An arginine in a loop gives this target its character. It offers a positive charge and hydrogen-bonding groups, and the starting binder met it with both acids and a backbone contact. More arginines lie close by. Farther along, the surface turns aromatic and greasy. The target is a helix-turn-helix domain-containing protein from Corynebacterium, a member of a fold family best known for binding DNA. The binder is an 83-residue minibinder. Every structure and outcome below was computed, not measured, and should be read as likely but unverified.

Target sequence: MTDLLTEEELAQELRRSRRTVQRWRLQGKELPCHMKVGNSIFYRRDDVDTWFDEQVKKFREIKYAD

Starting binder sequence: DEEDEEEEINRADRYMFIIYNAYEDPEDEEDYEIAFETIEEYGKIILDIIDELLENADPENARLLRNMRKDVKEILKKVEKKQ

Here is the predicted structure of the unmutated complex.
């Protein structure tokens, strides 16, 4: 069974306020794919992990590639 | 082991990403508070990881690690001044 994260839990992993993550989602900025269940927003663990891996790879290539 | 070293470098990369994200663009007062705490805590951790990895790093990895170390030290210095 894949665990789901609330938007607050995602914010904790990103080390950002929940308000900032919510703002990013509404602005369409890069975040993991989300799901709506009723009025609640959730993120799948697999989607968050994949997104993080991709962001970290891009970060290293941009910042430290020579 | 080579797989263990690569995993540790990836862990360092993750800390670097989080520190830069926290440092570069706090968007509200809570972000500033979280960034301050994150940079101090994770900054110390990643410096220890980097120093340990540098003991046996090959030249390419050593160059990467020294660049990361320089950046972390610079960020920590700037955060300290904002206190």
């Amino acid at each position: 069974m894949t665990d789901l994260l609330t938007e607050e839990e995602l914010a904790q992993e990103l080390r950002r306020s929940r308000r900032t993550v919510q703002r990013w989602r509404l602005q369409g900025k890069e975040l993991p794919c989300h799901m709506k269940v009723g009025n609640s927003i959730f993120y799948r663990r697999d989607d968050v992990d994949t997104w993080f891996d991709e962001q970290v790879k891009k970060f290293r290539e941009i910042k430290y590639a020579d | 082991d080579e797989e263990d070293e690569e995993e540790e470098i990836n862990r360092a990369d993750r800390y670097m990403f989080i520190i830069y994200n926290a440092y570069e663009d706090p968007e509200d007062e809570e972000d500033y508070e979280i960034a301050f705490e994150t940079i101090e805590e994770y900054g110390k951790i990643i410096l220890d990881i980097i120093d340990e990895l540098l003991e046996n790093a090959d030249p390419e990895n050593a160059r990467l690690l020294r660049n990361m170390r320089k950046d972390v030290k610079e960020i920590l210095k700037k955060v300290e001044k904002k206190q």

That loop arginine is the target's R16, flanked by R15 and S17. Nearby on a helix are the target's R19, T20, R23 and W24. The second region, also helical, includes the target's F52, V56, F59, R60, K63 and Y64. The binder's helix 1 spanned both regions, the following loop and helix 2 faced the arginines, and helix 3 reached Y64.

### E30Y/T38V

Both substitutions fell on the binder's helix 2. E30 rested against the target's S17, while T38 touched and hydrogen-bonded to the target's R15. Swap in E30Y/T38V, and the design was predicted to end up a weaker binder. The baseline stayed as it was. The model gave no reliable placement for either new side chain. One plausible reason is that tyrosine removed a negative charge from an arginine-rich neighborhood.

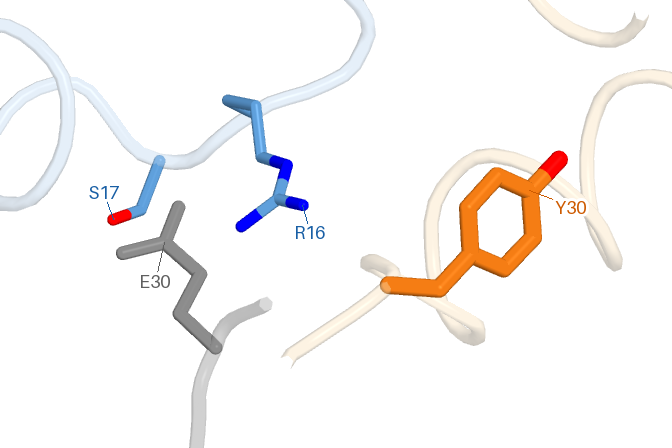
E30Y laid onto the earlier design's pose, with the old side chain in gray, the new one in orange and the target's R16 and S17 in blue. The close-ups each come from a single predicted structure, whose polar contacts are dashed; some don't hold up in repeat predictions, and the text doesn't count them.

### I9V/P26Y/E30D/D31W

I9, on helix 1, and P26, in the loop, made only marginal contact with the target's R60 and R16. On helix 2, E30 sat against S17, and D31 formed a salt bridge with R16 and hydrogen bonds to S17 and T20. The I9V/P26Y/E30D/D31W mutant was expected to lose affinity for the target, so none of it was kept. Its new contacts could not be placed reliably. The loss of D31's charge beside R16 is a likely contributor, though four changes came together.

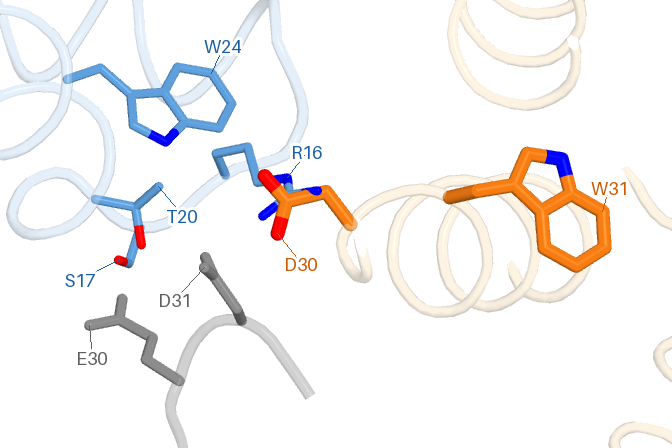
E30D and D31W laid onto the earlier design's pose, near the target's R16, S17, T20 and W24.

### I34Y/L64W

I34, on helix 2, lay against the target's R15, R16 and S17; L64, on helix 3, lay against the target's Y64. With I34Y/L64W, the binder was predicted to bind the target more avidly, and both substitutions entered the baseline. Y34 kept its contact with R15 and R16, while W64 moved from Y64 to R60. Elsewhere, the binder's N21 gained contact with the target's W24, and D25 gained a salt bridge with R23 as E27 lost its own. Tyrosine's broad aromatic ring may have suited the arginine side chains, but the pair was not separated.

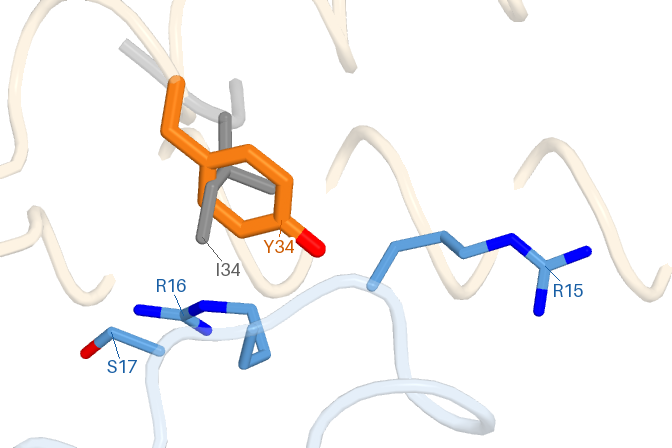
I34Y beside the target's R15, R16 and S17.

### N21Q/I39V

N21, on helix 1, hydrogen-bonded to the target's R16 through both its backbone and its side chain, and touched W24. I39, on helix 2, had no steady target contact. Swap in N21Q/I39V, and the result was modelled as a much weaker binder. The baseline was unchanged. No dependable contacts emerged for either replacement. Glutamine is longer than asparagine, and the extra length may have disturbed a close fit at R16.

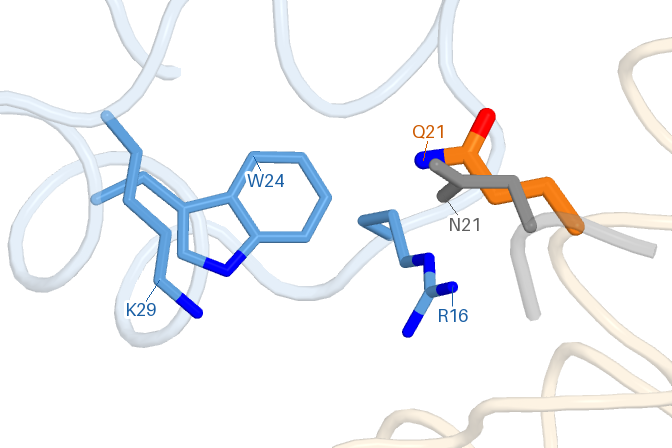
N21Q near the target's R16, W24 and K29.

### F17Y/E30Y

F17, on helix 1, sat among the target's F52, Q55, V56 and F59. E30 now touched the target's R19 and formed a salt bridge with it. The F17Y/E30Y mutant was predicted to lose much of its affinity for the target, and the baseline stood. Y17 kept F52, Q55 and F59 but not V56; Y30 shifted to S17. The binder's N21 also lost its side-chain hydrogen bond to R16 and its contact with W24. Losing the acid opposite R19 is a reasonable explanation, though not an isolated one.

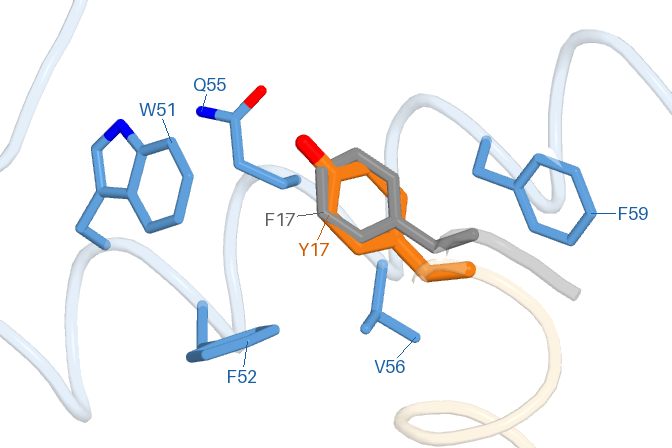
F17Y among the target's W51, F52, Q55, V56 and F59.

### I18K/Y34W

I18, on helix 1, touched the target's R15 and F52; Y34 touched R15 and R16. With I18K/Y34W, the binder was expected to bind the target less avidly, so neither substitution was carried forward. K18 retained only F52. W34 kept both arginines and added the target's Q12, yet the binder's N21 lost its side-chain bond to R16 and its contact with W24. A lysine near R15 brings like charges together, which may have outweighed the tryptophan's extra contact.

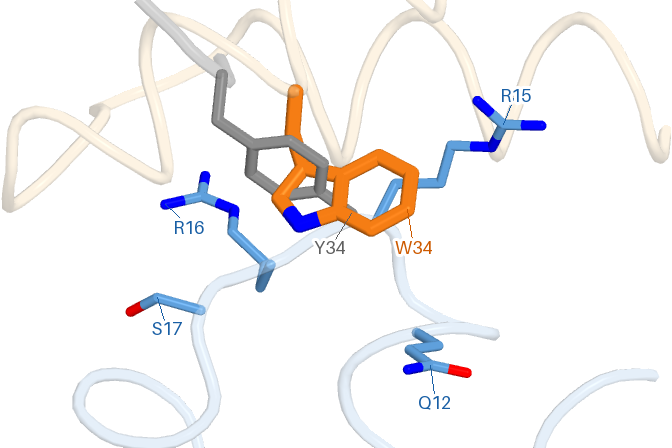
Y34W near the target's Q12, R15, R16 and S17.

### E30R/Y42M

E30 still paired with the target's R19. Y42, farther along helix 2, touched and hydrogen-bonded to the target's R15. Swap in E30R/Y42M, and the design was computed to end up a much weaker binder. The baseline remained. Neither new side chain had a trustworthy position. Arginine at 30 would set positive charge against positive charge, a probable cause, although methionine also gave up Y42's hydrogen bond.

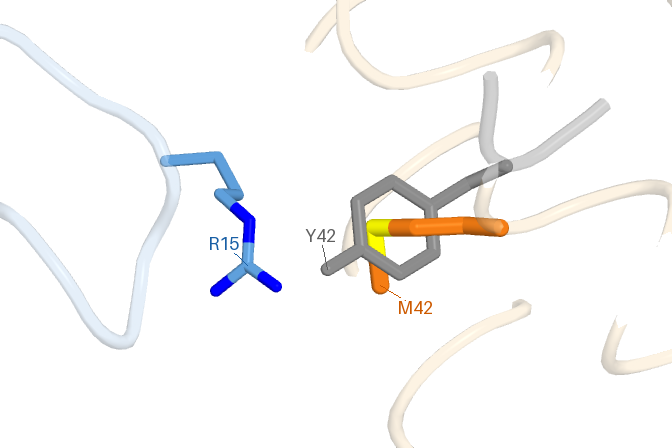
Y42M beside the target's R15.

### N21Q/E27D

N21 kept its hydrogen bonds to the target's R16 and its contact with W24. E27, in the loop, formed a salt bridge with R16 and hydrogen bonds to S17 and T20. The N21Q/E27D mutant was predicted to lose affinity for the target, and the baseline was retained. Q21 still touched W24 but no longer bonded to R16. D27 held the salt bridge and the bond to T20 but lost S17. Aspartate's shorter side chain may have had too little reach, while the change at 21 may also have contributed.

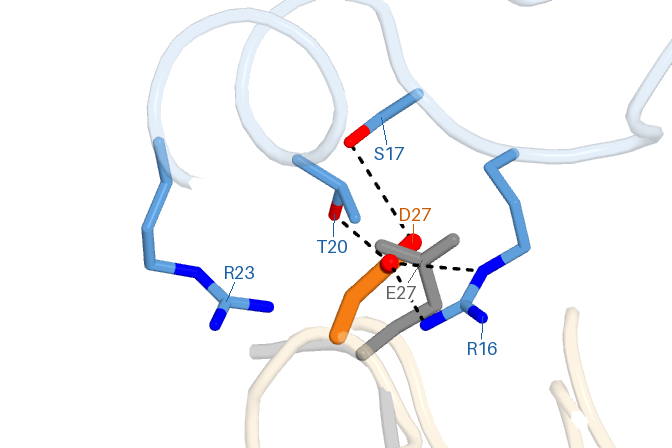
E27D near the target's R16, S17, T20 and R23.

### D13N/Y20E

Both positions lie on helix 1. D13 formed a salt bridge with the target's R60, and Y20 lay against F59 and K63. With D13N/Y20E, the binder was modelled as binding the target far less avidly. Neither change was kept, and their new contacts were uncertain. Glutamate lacks the aromatic ring that Y20 offered F59, a likely part of the loss; the effect of D13N alone was unresolved.

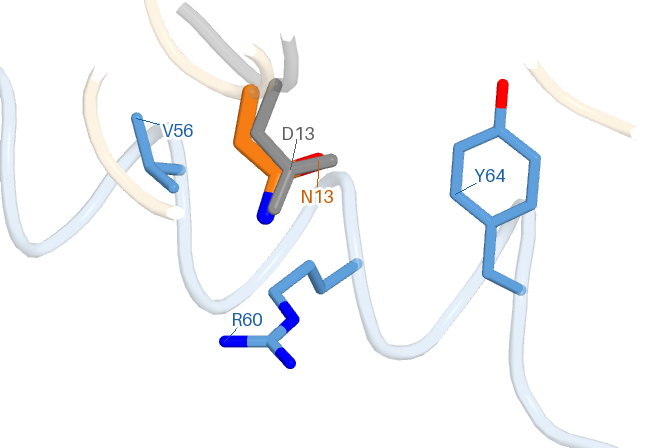
D13N near the target's V56, R60 and Y64.

### R14A/M16Q

R14 paired with the target's D53 and touched V56. M16, also on helix 1, rested against F59 and Y64. Swap in R14A/M16Q, and the binder was predicted to end up much weaker. The baseline was left alone. The replacements could not be positioned with confidence. Alanine is too short and uncharged to replace arginine's pairing with D53, which probably mattered, but the polar glutamine may have hurt as well.

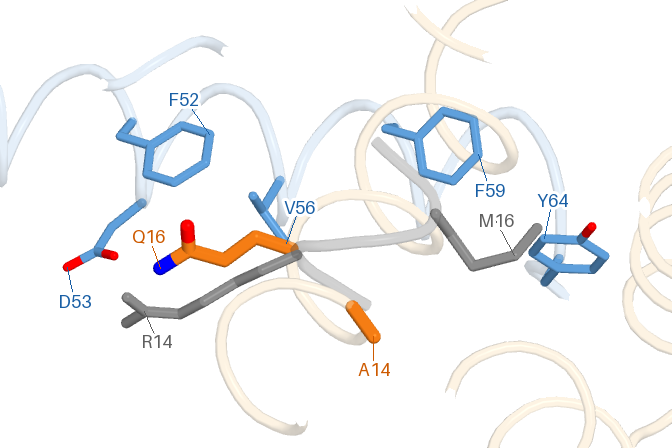
R14A and M16Q laid onto the earlier design's pose, near the target's F52, D53, V56, F59 and Y64.

### D13L/F17Y

D13 still formed its salt bridge with the target's R60, and F17 its contacts with F52, Q55, V56 and F59. The D13L/F17Y mutant was expected to gain affinity for the target, and both substitutions joined the baseline. L13 kept contact with R60 without the salt bridge, and Y17 kept all four neighbors. The binder's W64 also gained contact with Y64 and a hydrogen bond to its backbone. Leucine may have used the nonpolar part of R60's side chain, but the pair does not show which change helped.

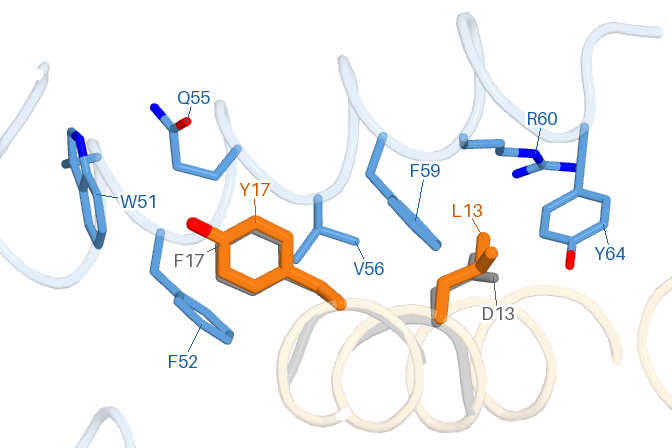
D13L and F17Y near the target's W51, F52, Q55, V56, F59, R60 and Y64.

### D31L/I39V

D31 touched the target's S17, while I39 again had no steady target contact. With D31L/I39V, the binder was predicted to bind the target far less avidly, and the baseline did not move. Neither new residue settled into a clear position. Leucine removed an acid from the arginine-rich side of the interface, a plausible reason for the loss.

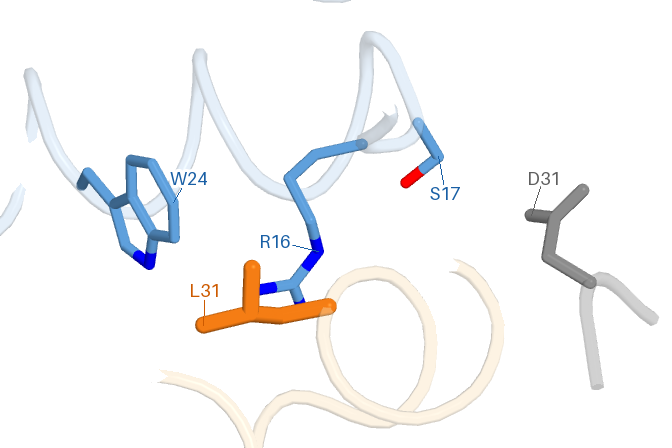
D31L laid onto the earlier design's pose, near the target's R16, S17 and W24.

### E6F/A22G

Both substitutions were on helix 1. E6 formed a salt bridge with the target's R60, and A22 sat against R16. Swap in E6F/A22G, and the outcome was modelled as a much weaker binder. The baseline was preserved. The new contacts remained unclear. Glycine tends to loosen helices, which may have disturbed the region facing R16, but the lost charge at position 6 is not excluded.

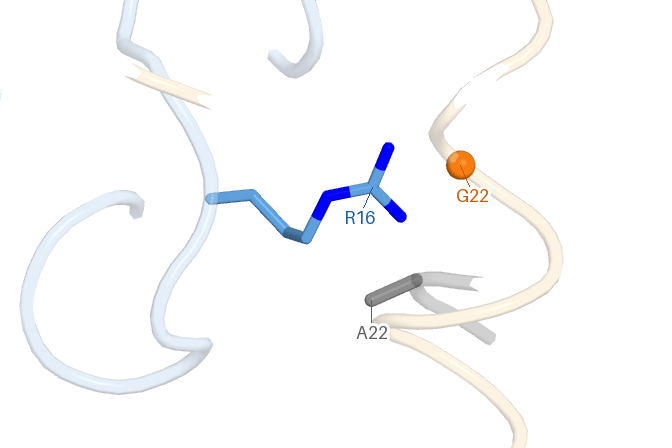
A22G laid onto the earlier design's pose, beside the target's R16.

### R14H/Y17R/E30A/E41H

R14 touched the target's F52 and V56, and Y17 sat among F52, Q55, V56 and F59. On helix 2, E30 was only marginally near R19, while E41 formed a salt bridge with R15. The R14H/Y17R/E30A/E41H mutant was predicted to lose much of its affinity for the target, so all four changes were dropped. No new contact was assigned reliably. Placing a charged arginine in the greasy surroundings of Y17 may have been costly, though the four effects cannot be divided.

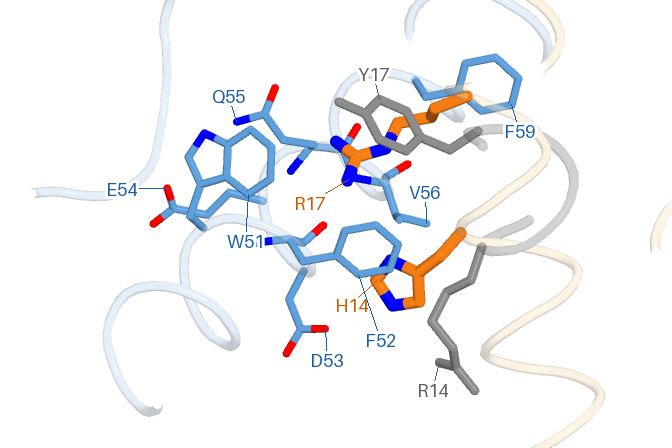
R14H and Y17R laid onto the earlier design's pose, near the target's W51, F52, D53, E54, Q55, V56 and F59.

### T38V/R63K/W64L/K82L

T38 touched and hydrogen-bonded to the target's R15. On helix 3, W64 touched R60 and Y64 and bonded to Y64's backbone; R63 and K82 had no steady target contact. With T38V/R63K/W64L/K82L, the binder was expected to bind the target more avidly, and all four substitutions were carried forward. V38 kept contact with R15, L64 kept Y64, and K63 came only marginally near D66. L82 still touched nothing on the target. The binder's L13 and N67 both gained contact with Y64. The smaller leucine at 64 may have made room for them, but the contacts do not explain any benefit from K82L.

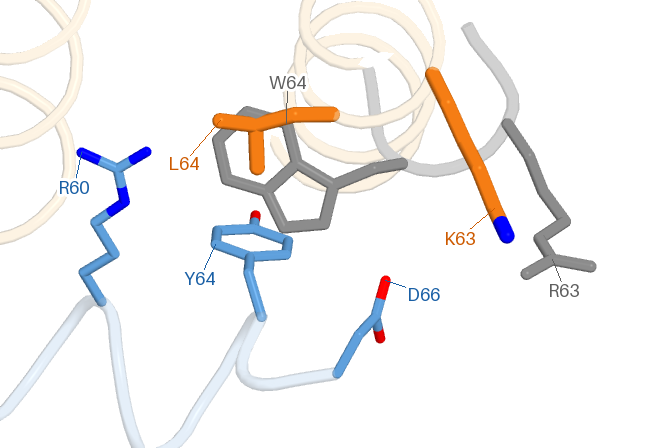
R63K and W64L near the target's R60, Y64 and D66.

### D28H/Y34F

D28, in the loop, formed a salt bridge with the target's R19; Y34 lay against R15 and R16. Swap in D28H/Y34F, and the design was predicted to end up a weaker binder, leaving the baseline in place. H28 had no steady target contact, while F34 kept both arginines. The binder's D31 also lost its salt bridge with R19, and A22 its contact with R16. Losing D28's acid is the likelier cause, though Y34F was not tested alone.

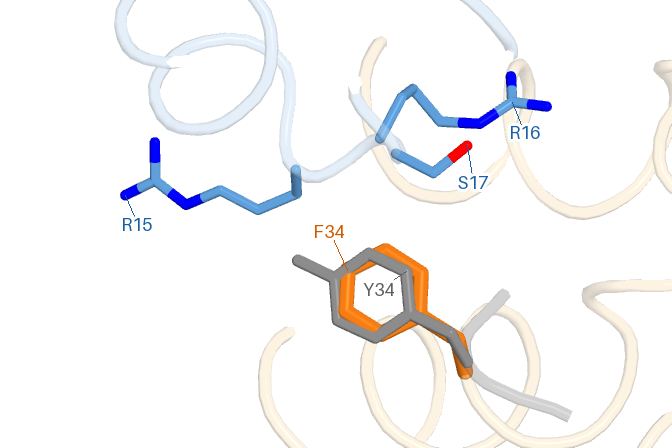
Y34F beside the target's R15, R16 and S17.

### The final design

The overall best was the T38V/R63K/W64L/K82L mutant, predicted to bind far more strongly than the starting design. It carried D13L, F17Y, I34Y, T38V, R63K and K82L; position 64 had returned to its original leucine.

Final binder sequence: DEEDEEEEINRALRYMYIIYNAYEDPEDEEDYEYAFEVIEEYGKIILDIIDELLENADPENAKLLRNMRKDVKEILKKVEKLQ

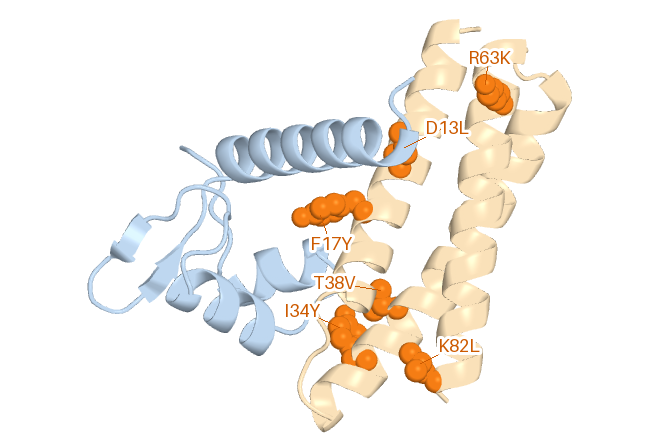
The whole final complex, with the target in pale blue, the binder in pale orange and the side chains that differ from the start as orange spheres.

### What this target wants from a binder

The predictions favored acids opposite the target's arginines. In the final model, the binder's E27 paired with R16, and D28, E30 and D31 paired with R19. Every replacement tried at these four positions appeared in a losing mutant, though always alongside other changes. N21 deserves similar care: glutamine there lost twice, in different company.

Along the target's R15 and R16, an aromatic residue at binder position 34 looked favorable, with tyrosine the version retained. Y42 also served R15, and valine was acceptable at 38 in the final combination.

The greasy region favored M16, Y17 and Y20 on helix 1, with L13 and L64 near Y64. R14 added a useful charge opposite D53. Position 13 tolerated the loss of its acid when leucine came in with F17Y, so not every salt bridge appeared essential.

The predictions advise against adding positive charge near the target's arginines, placing charge among its aromatic residues, or shortening side chains that reach a partner. Because the substitutions were always tested in groups, these remain working preferences rather than settled rules.